# Designing an antibody Fv against the protease Prp

The target is the ribosomal processing cysteine protease Prp from Lachnospiraceae.

Target sequence: MIRVTVTKHHGTYTQLVCDGHAGFAEYGSDIVCAACSMLILNTINGLDAITHTKMDVQSEESGHIEVTFREELNDREMVLLDAMILGLTQVRKEYGNSYLKFYIKEV

Starting Fv, with its heavy chain (HC) and light chain (LC) each numbered sequentially: VH: QVQLVQSGAEVKKPGSSVKVSCKASGGSFSSFVLSWVRQAPGQGLEWMGGINAEFGTTNYAQKFQGRVTITADESTSTAYMELSSLRSEDTAVYYCARRIPFPIFMWALAVWGQGTMVTVSS VL: QSVLTQPPSVSGAPGQRVTISCTGGNSDEGGGLLGHWYQQLPGAAPKLLIYGNILRLSGVPDRFSGSQSGTSASLAITGLQADDEADYYCQSWDMELRGAFFGGGTQLTVL

Predicted structure:
Amino acid sequence: MIRVTVTKHHGTYTQLVCDGHAGFAEYGSDIVCAACSMLILNTINGLDAITHTKMDVQSEESGHIEVTFREELNDREMVLLDAMILGLTQVRKEYGNSYLKFYIKEV
Amino acid sequence: QVQLVQSGAEVKKPGSSVKVSCKASGGSFSSFVLSWVRQAPGQGLEWMGGINAEFGTTNYAQKFQGRVTITADESTSTAYMELSSLRSEDTAVYYCARRIPFPIFMWALAVWGQGTMVTVSS
Amino acid sequence: QSVLTQPPSVSGAPGQRVTISCTGGNSDEGGGLLGHWYQQLPGAAPKLLIYGNILRLSGVPDRFSGSQSGTSASLAITGLQADDEADYYCQSWDMELRGAFFGGGTQLTVL
């Protein structure tokens, strides 16, 4: 199971936390896990390479990932994250909560 | 924490085979995707192949195809790499390493064994 | 067949910033290089520092950072220390080899 939590404060995202999971085949036969992996990685790399977002990224050997945005996100950065959230919402709707637990928290 | 402990150093003659073990602890072994990487003295890192412990599926680097066999035994939480038809050029330290379990498509090797020196000499 | 190219050596004085580049990999499958970075201290096994270009492992000092631009990935080390003297490897995935492959390594010297 993949768990993704996105934190908002006053309308902008401040943190992304992702937890890894077990039982993956080497060739990615688990399409839910493959889809979530690409959505999360593409967004984090896009924030780095395209928008040059000021963010702190922490990870564990377990596959736990924690991204904290140091400054309030601009419109371009918000669009990248909104696109990620749209994709994750669609994965959850198609395959159910048994595979992806996805939360948006307001603070 | 995941730990990988490898078997001890070996001295082998050309033409023989070696089988190195890698025992895992601190996690669910069936969830492991393991790689074998070697390093000749004074040289860089060279990926040899890997195994998904859950399904027993393997991938081998083309250079080693036909000489390397990677296996896993879930009952002992141990993976093995066997290299046959040894030559002096196979003298190296052999490492096992666990791929980061998430995200997938990432062949990042997060946890490494201590290495096993294999010396091939007459 | 993909090849990862690293400079054979880099050097810097204590307190300075150095960068190590990694160029190549299979970028035609959907974007830039996804690079992973390892430190190998003398006599030790490699240690993963950063994966997926920018994802730093817990316990790695924040003066180590990664970035990506096009088909290149970079490892930056700020506040250089004597203990950073090591070999550094980038690594990525090769679709033809169906597995991981490493750059040639970069020897970092702290002067």

Every structure and every effect on binding here is a computed estimate, plausible perhaps, but never measured.

## HC E54H + LC N53L + LC L57N

Is this design predicted to bind less or more avidly than the starting Fv, our first incumbent? Far less avidly.

LC L57, in CDR-L2, rests against target S59, E60 and E61, where a strand runs into a loop. HC E54 only grazes target F24, and LC N53 has no lasting contact. The mutant cannot be placed reliably on the target. Polar asparagine may replace leucine's packing poorly, but any of the three mutations could be responsible.

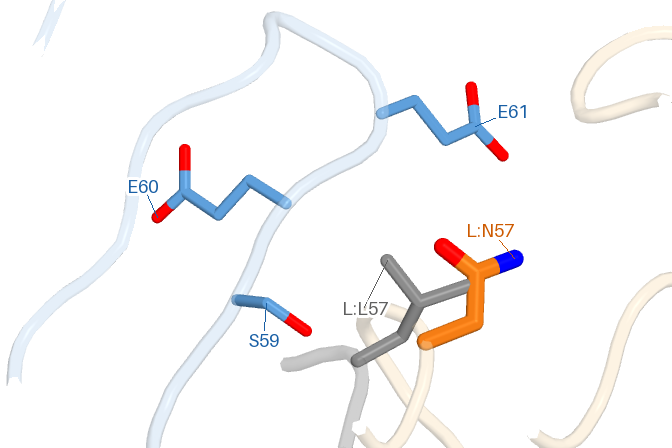
LC L57N beside target S59, E60 and E61, with the old side chain gray, the new one orange and the target's residues blue. Only one of the repeated predictions is pictured each time, with dashes for its possible hydrogen bonds; the discussion ignores those that don't recur across predictions.

## HC P101Q + HC F102L

Could these mutations cost the binder some of its predicted grip? Yes, the grip loosens drastically.

Both sit in CDR-H3. HC P101 lies against target S62 and G63, while HC F102 nestles among target I2, G20, C33, S37 and I40. Afterwards, no dependable pose emerges. Glutamine frees a backbone that proline restrains, and leucine offers less surface than phenylalanine, so either could contribute.

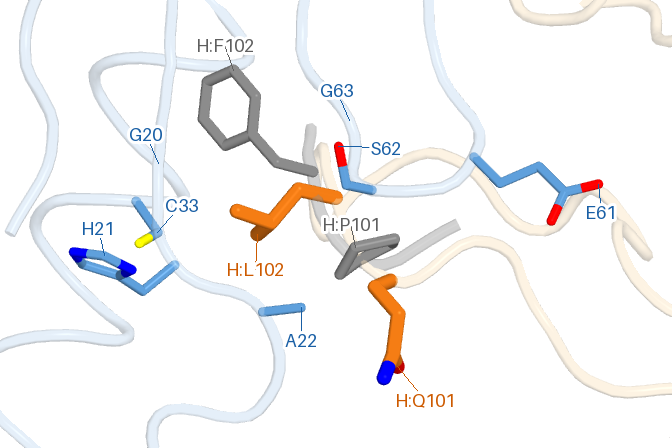
HC P101Q + HC F102L near target G20, C33, S62 and G63.

## HC F102V

In which direction does predicted binding move with this mutation? Downward: it deteriorates.

Here the phenylalanine alone is replaced, and the modelled complex becomes uncertain. Valine is hydrophobic too, but probably too short to span the space between target G20 and the helix bearing S37 and I40. The starting Fv remains the incumbent.

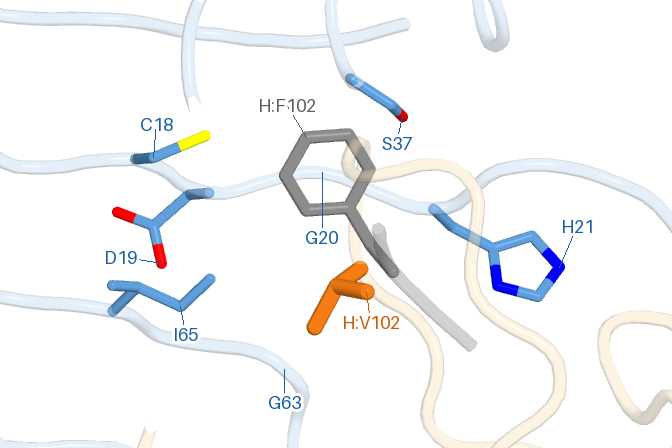
HC F102V near target G20, S37 and I65.

## LC L57M

Is binding lost in the model with LC L57M? No, it is gained, and this design becomes the incumbent.

Methionine touches the same target residues as leucine: S59, E60 and E61. The differences lie elsewhere. LC Y51 gains a hydrogen bond to target S59, LC R56 trades one of its bonds to S59 for backbone pairing with target V57, and HC F102 reaches target I65. HC F55 leaves target A25. The flexible, unbranched methionine may let CDR-L2 settle better along the target's strand.

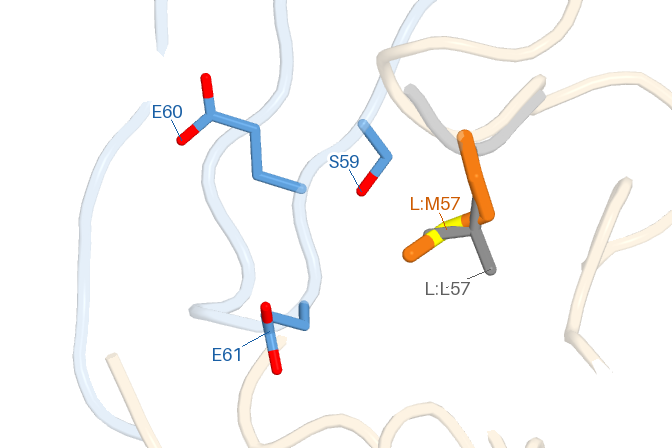
LC L57M against target S59, E60 and E61.

## HC S31V + HC P101F + LC R56Q

Does this combination weaken the predicted interaction? Yes, severely.

In the incumbent, LC R56 forms a salt bridge with target D56 and pairs its backbone with V57 and S59. Glutamine could keep the pairing, but lacks the charge. HC P101F puts a bulky ring where proline meets target S62 and G63, while HC S31 has no steady partner. With no trustworthy pose for the mutant, we cannot divide the blame.

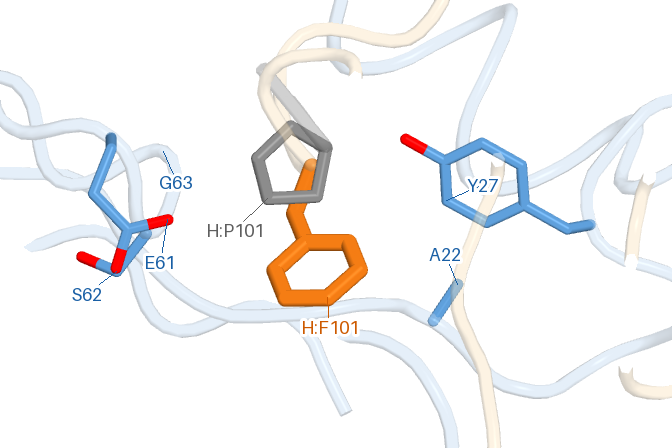
HC P101F near target Y27, S62 and G63.

## LC Y51F + LC R56P + LC M57P

Do these mutations raise predicted binding? They don't; they lower it sharply.

All three residues face the target's strand around S59. LC Y51F, in the framework, removes a hydroxyl able to bond to that serine. Proline has no backbone NH and fits poorly into paired strands, so two in succession plausibly disrupt the pairing of LC R56 with target V57 and S59. The model finds no convincing complex, and no single mutation is isolated.

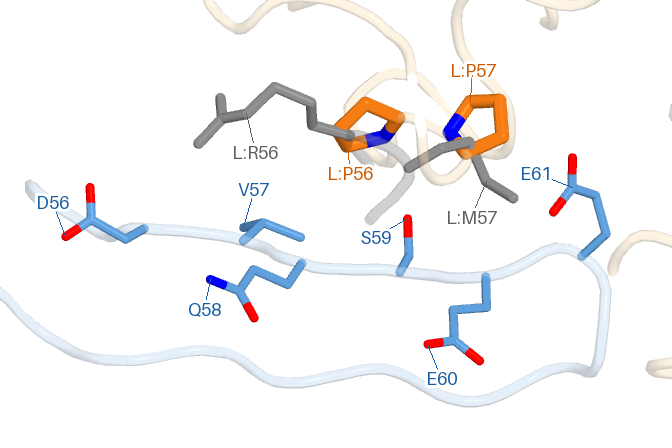
LC R56P + LC M57P along target D56 to E61.

## HC N52T + HC R99A

Would you expect this design to bind less or more avidly than the incumbent? Much less avidly, according to the model.

Neither HC N52 in CDR-H2 nor HC R99 in CDR-H3 touches the target consistently, yet the mutant has no well-defined pose. The contacts do not explain this. Perhaps one or both residues support the shape of the binding loops.

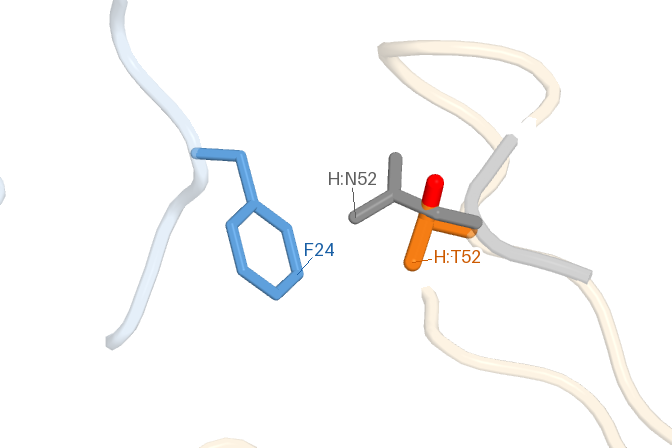
HC N52T near target F24, with the variant laid onto the earlier design's pose.

## HC P101E + LC M57L

Might this pair loosen the modelled grip? Yes, greatly.

The mutant's placement is unresolved. LC M57L undoes the earlier gain beside target S59 to E61, but the starting Fv docks with that leucine, so suspicion falls on HC P101E as well. It exchanges the rigid ring at target S62 and G63 for a flexible acid, close to the target's own acidic E61.

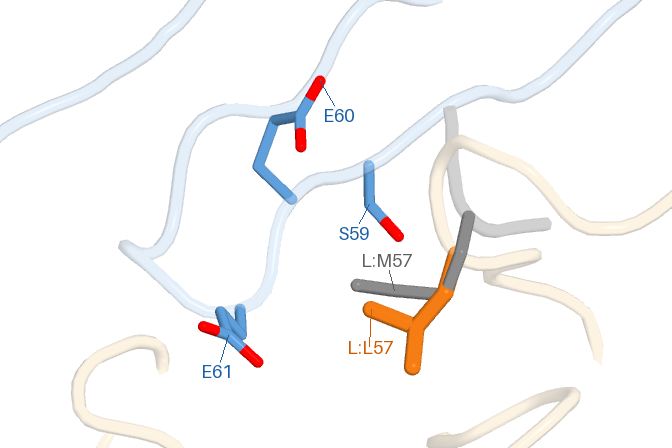
LC M57L beside target S59, E60 and E61.

## HC P103M

Which way does computed binding go with HC P103M? Down, so the incumbent stays.

Proline contacts target S37, L41 and I65; methionine keeps S37 and I65 but leaves L41. HC V33 and HC R99 now meet target Y27, and HC F102 moves from target S37 to G63. Meanwhile, HC I100 loses G63, and LC R56 loses its backbone pairing with target V57. The loop seems to reseat, and with these neighbours the new contacts apparently do not repay the losses.

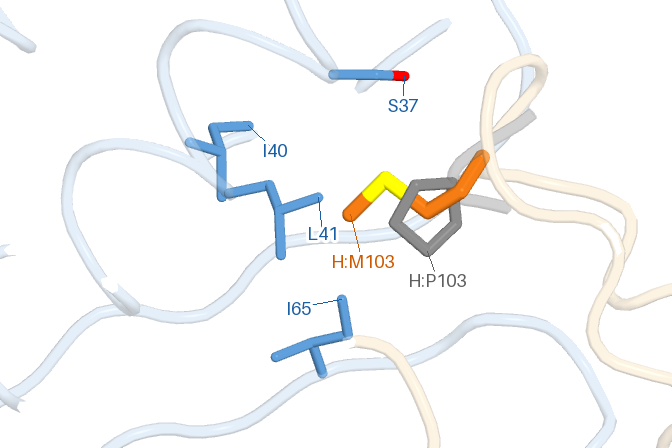
HC P103M among target S37, I40, L41 and I65.

## HC F55L + HC F105L + LC S58G

Is predicted binding lost here? Yes, it declines.

HC F105 lies across helical target residues S37, M38 and L41, whereas leucine reaches only M38. HC F55 leans on target E26, whereas leucine merely brushes F24. LC S58G preserves the backbone bond to target S59, which needs no side chain, and HC I100 slips off target G63. Reduced packing is a reasonable explanation, though the mutations are not tested separately.

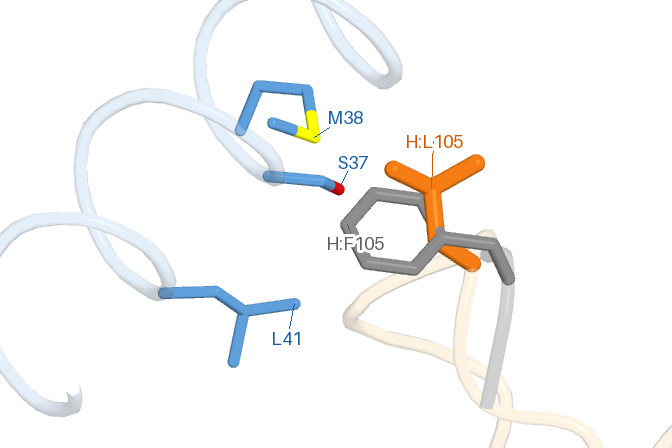
HC F105L against target S37, M38 and L41.

## HC F105I + LC L55S

Does the modelled interaction weaken with this pair? Yes, by a wide margin.

Two hydrophobic contacts are at stake: HC F105 on the target's helix, and LC L55 on strand residues V57 and I65. Isoleucine lacks the ring's breadth, and small, polar serine would cover that nonpolar strand surface poorly. Either may explain why the design no longer docks convincingly.

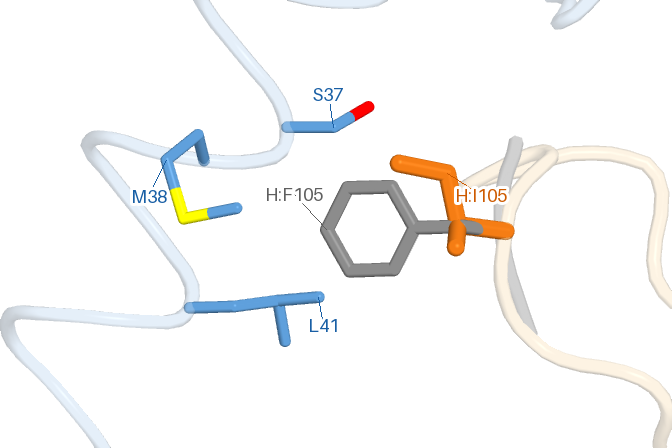
HC F105I near target S37, M38 and L41, with the variant laid onto the earlier design's pose.

## HC F102Y

Does HC F102Y raise computed binding? It doesn't; binding falls steeply.

The incumbent's phenylalanine sits among target I2, G20, S37 and I65. Tyrosine adds only a hydroxyl, yet the pose becomes unreliable. That group may lack room or a hydrogen-bond partner. Taken with the valine result, this suggests a pocket selective for both size and nonpolar character.

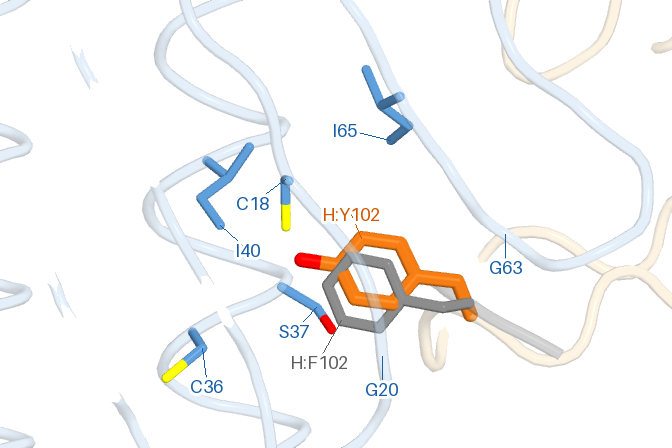
HC F102Y near target G20, S37, I40 and I65.

## HC P101Q

Is the HC P101Q design predicted to bind less or more avidly? Far less avidly.

This mutation appeared earlier with HC F102L; now we see that it suffices alone to leave the complex undefined. Every design replacing this proline, whether with glutamine, phenylalanine or glutamate, has fared badly. Its compact ring probably suits target S62 and G63 while shaping the loop that presents HC F102.

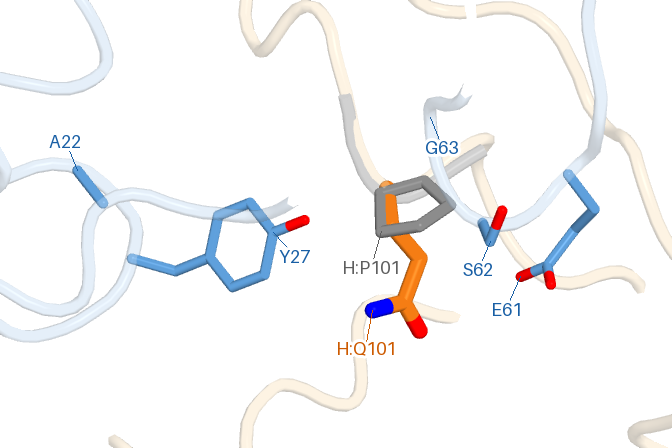
HC P101Q near target E61, S62 and G63.

## HC M106I + LC L55I

Could these two isoleucines cost the binder some predicted grip? No, the grip tightens, and both pass into the new incumbent.

HC I106 touches target L41, just as methionine does. LC I55 keeps target V57 and meets S59 in place of I65. Both positions stay hydrophobic, and isoleucine's branching near the backbone suits an extended chain, which may help CDR-L2. The contacts change too little to show which mutation matters.

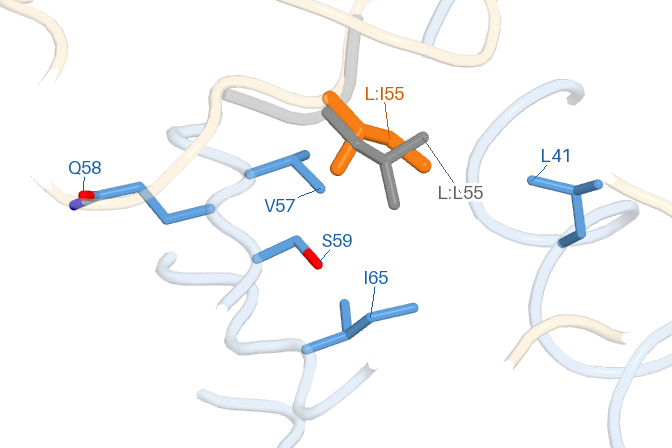
LC L55I near target V57, S59 and I65.

## HC F55Y

In which direction does HC F55Y shift predicted binding? Neither, to any clear degree.

In the incumbent, this CDR-H2 phenylalanine rests on the target's loop at Y27 and G28. Tyrosine keeps no regular contact there, at no evident cost, suggesting that this packing is peripheral. The incumbent retains phenylalanine.

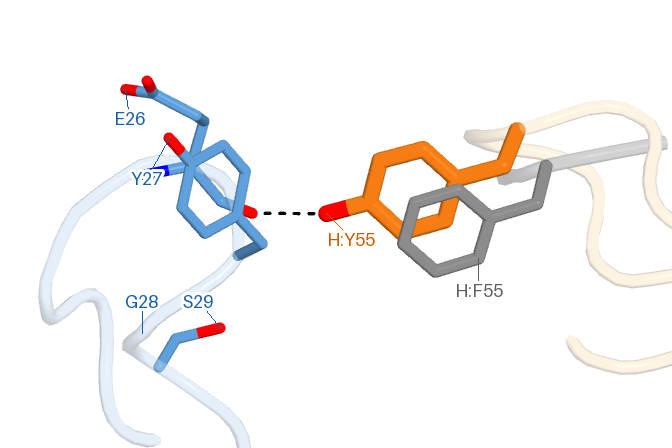
HC F55Y near target E26, Y27 and G28.

## LC W93F

Is any binding lost in the model with LC W93F? No, it is about preserved.

Neither aromatic side chain at this CDR-L3 position engages the target steadily, so the smaller ring has no interface contact to give up. The mutation is not carried forward.

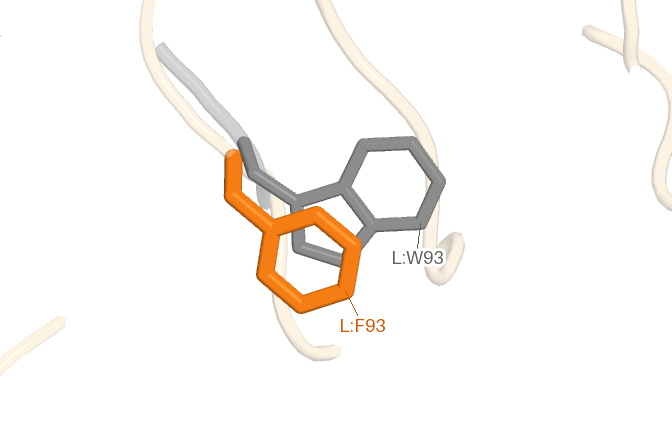
LC W93F, with no target residue close enough to be drawn.

## HC P103M + HC I104E + LC G32Y

Does this trio weaken the predicted interaction? No, the interaction tightens, and the design becomes the incumbent.

HC I104 contacts target C33 and A34, and its backbone bonds to S37. Glutamate keeps all of this, extends to target Y27 and G28, and hydrogen-bonds to the backbone of G28 and D30. A carboxylate accepts bonds from backbone NH groups, which may explain its fit near acidic D30.

In CDR-L1, LC G32 has no steady contact, whereas tyrosine bonds to target N42 and lies against N45 on the helix. HC M103 touches target S37 and I40, where proline touches S37 and I65. Elsewhere, HC T57 engages target E26, HC I100 gains E61, and HC F102 loses C33.

HC P103M alone lowered predicted binding in an earlier incumbent. It may be helpful in this setting or simply outweighed; the credit belongs to the combination.

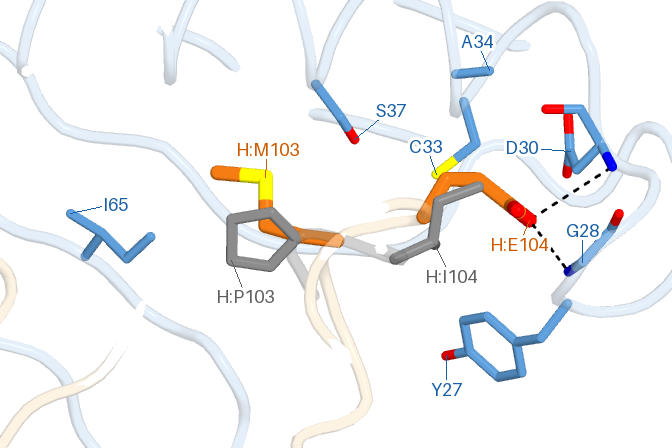
HC P103M + HC I104E near target Y27, G28, D30, C33 and S37.

## What this target wants from a binder

The best design overall carries HC P103M + HC I104E + HC M106I + LC G32Y + LC L55I + LC L57M. Its modelled interface is confident, and it is predicted to bind far better than the starting Fv.

Its sequence: VH: QVQLVQSGAEVKKPGSSVKVSCKASGGSFSSFVLSWVRQAPGQGLEWMGGINAEFGTTNYAQKFQGRVTITADESTSTAYMELSSLRSEDTAVYYCARRIPFMEFIWALAVWGQGTMVTVSS VL: QSVLTQPPSVSGAPGQRVTISCTGGNSDEGGYLLGHWYQQLPGAAPKLLIYGNIIRMSGVPDRFSGSQSGTSASLAITGLQADDEADYYCQSWDMELRGAFFGGGTQLTVL

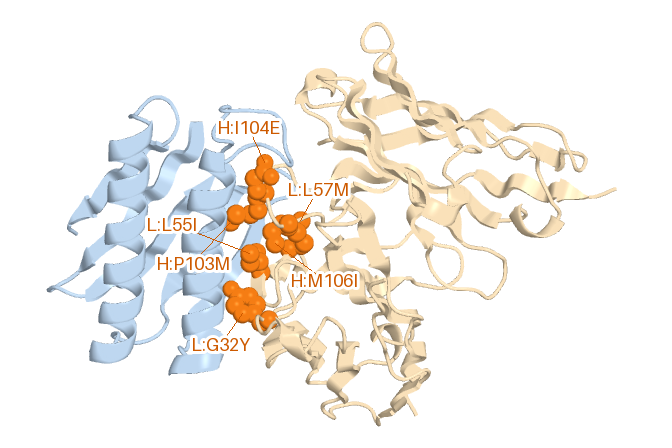
The final complex, with the target pale blue, the binder pale orange and side chains that differ from the start as orange spheres.

The predictions favor a largely hydrophobic CDR-H3 against the target's helix and neighbouring strand. They favor rigid proline at HC 101 beside target S62 and G63, and phenylalanine at HC 102 against I65. With less direct evidence, they favor a broad ring at HC 105 over target A34, S37 and M38, and isoleucine at HC 106 on L41.

They also favor a CDR-L2 that pairs with the target's strand: backbone bonds from LC R56 and LC S58 to target V57 and S59, the LC Y51 hydroxyl on S59, a branched hydrophobe at LC 55, and methionine at LC 57. Polar groups appear useful where they find partners, as HC E104 does at the target's G28 and D30 backbone and LC Y32 does at N42, though these two are supported only together and alongside HC M103.

The predictions argue against replacing HC P101, shrinking HC F102 or giving it a hydroxyl, and introducing HC P103M alone. Combined mutations also caution against prolines in the pairing stretch of CDR-L2, serine at LC 55, smaller side chains at HC 105, and changing HC N52 and HC R99 together.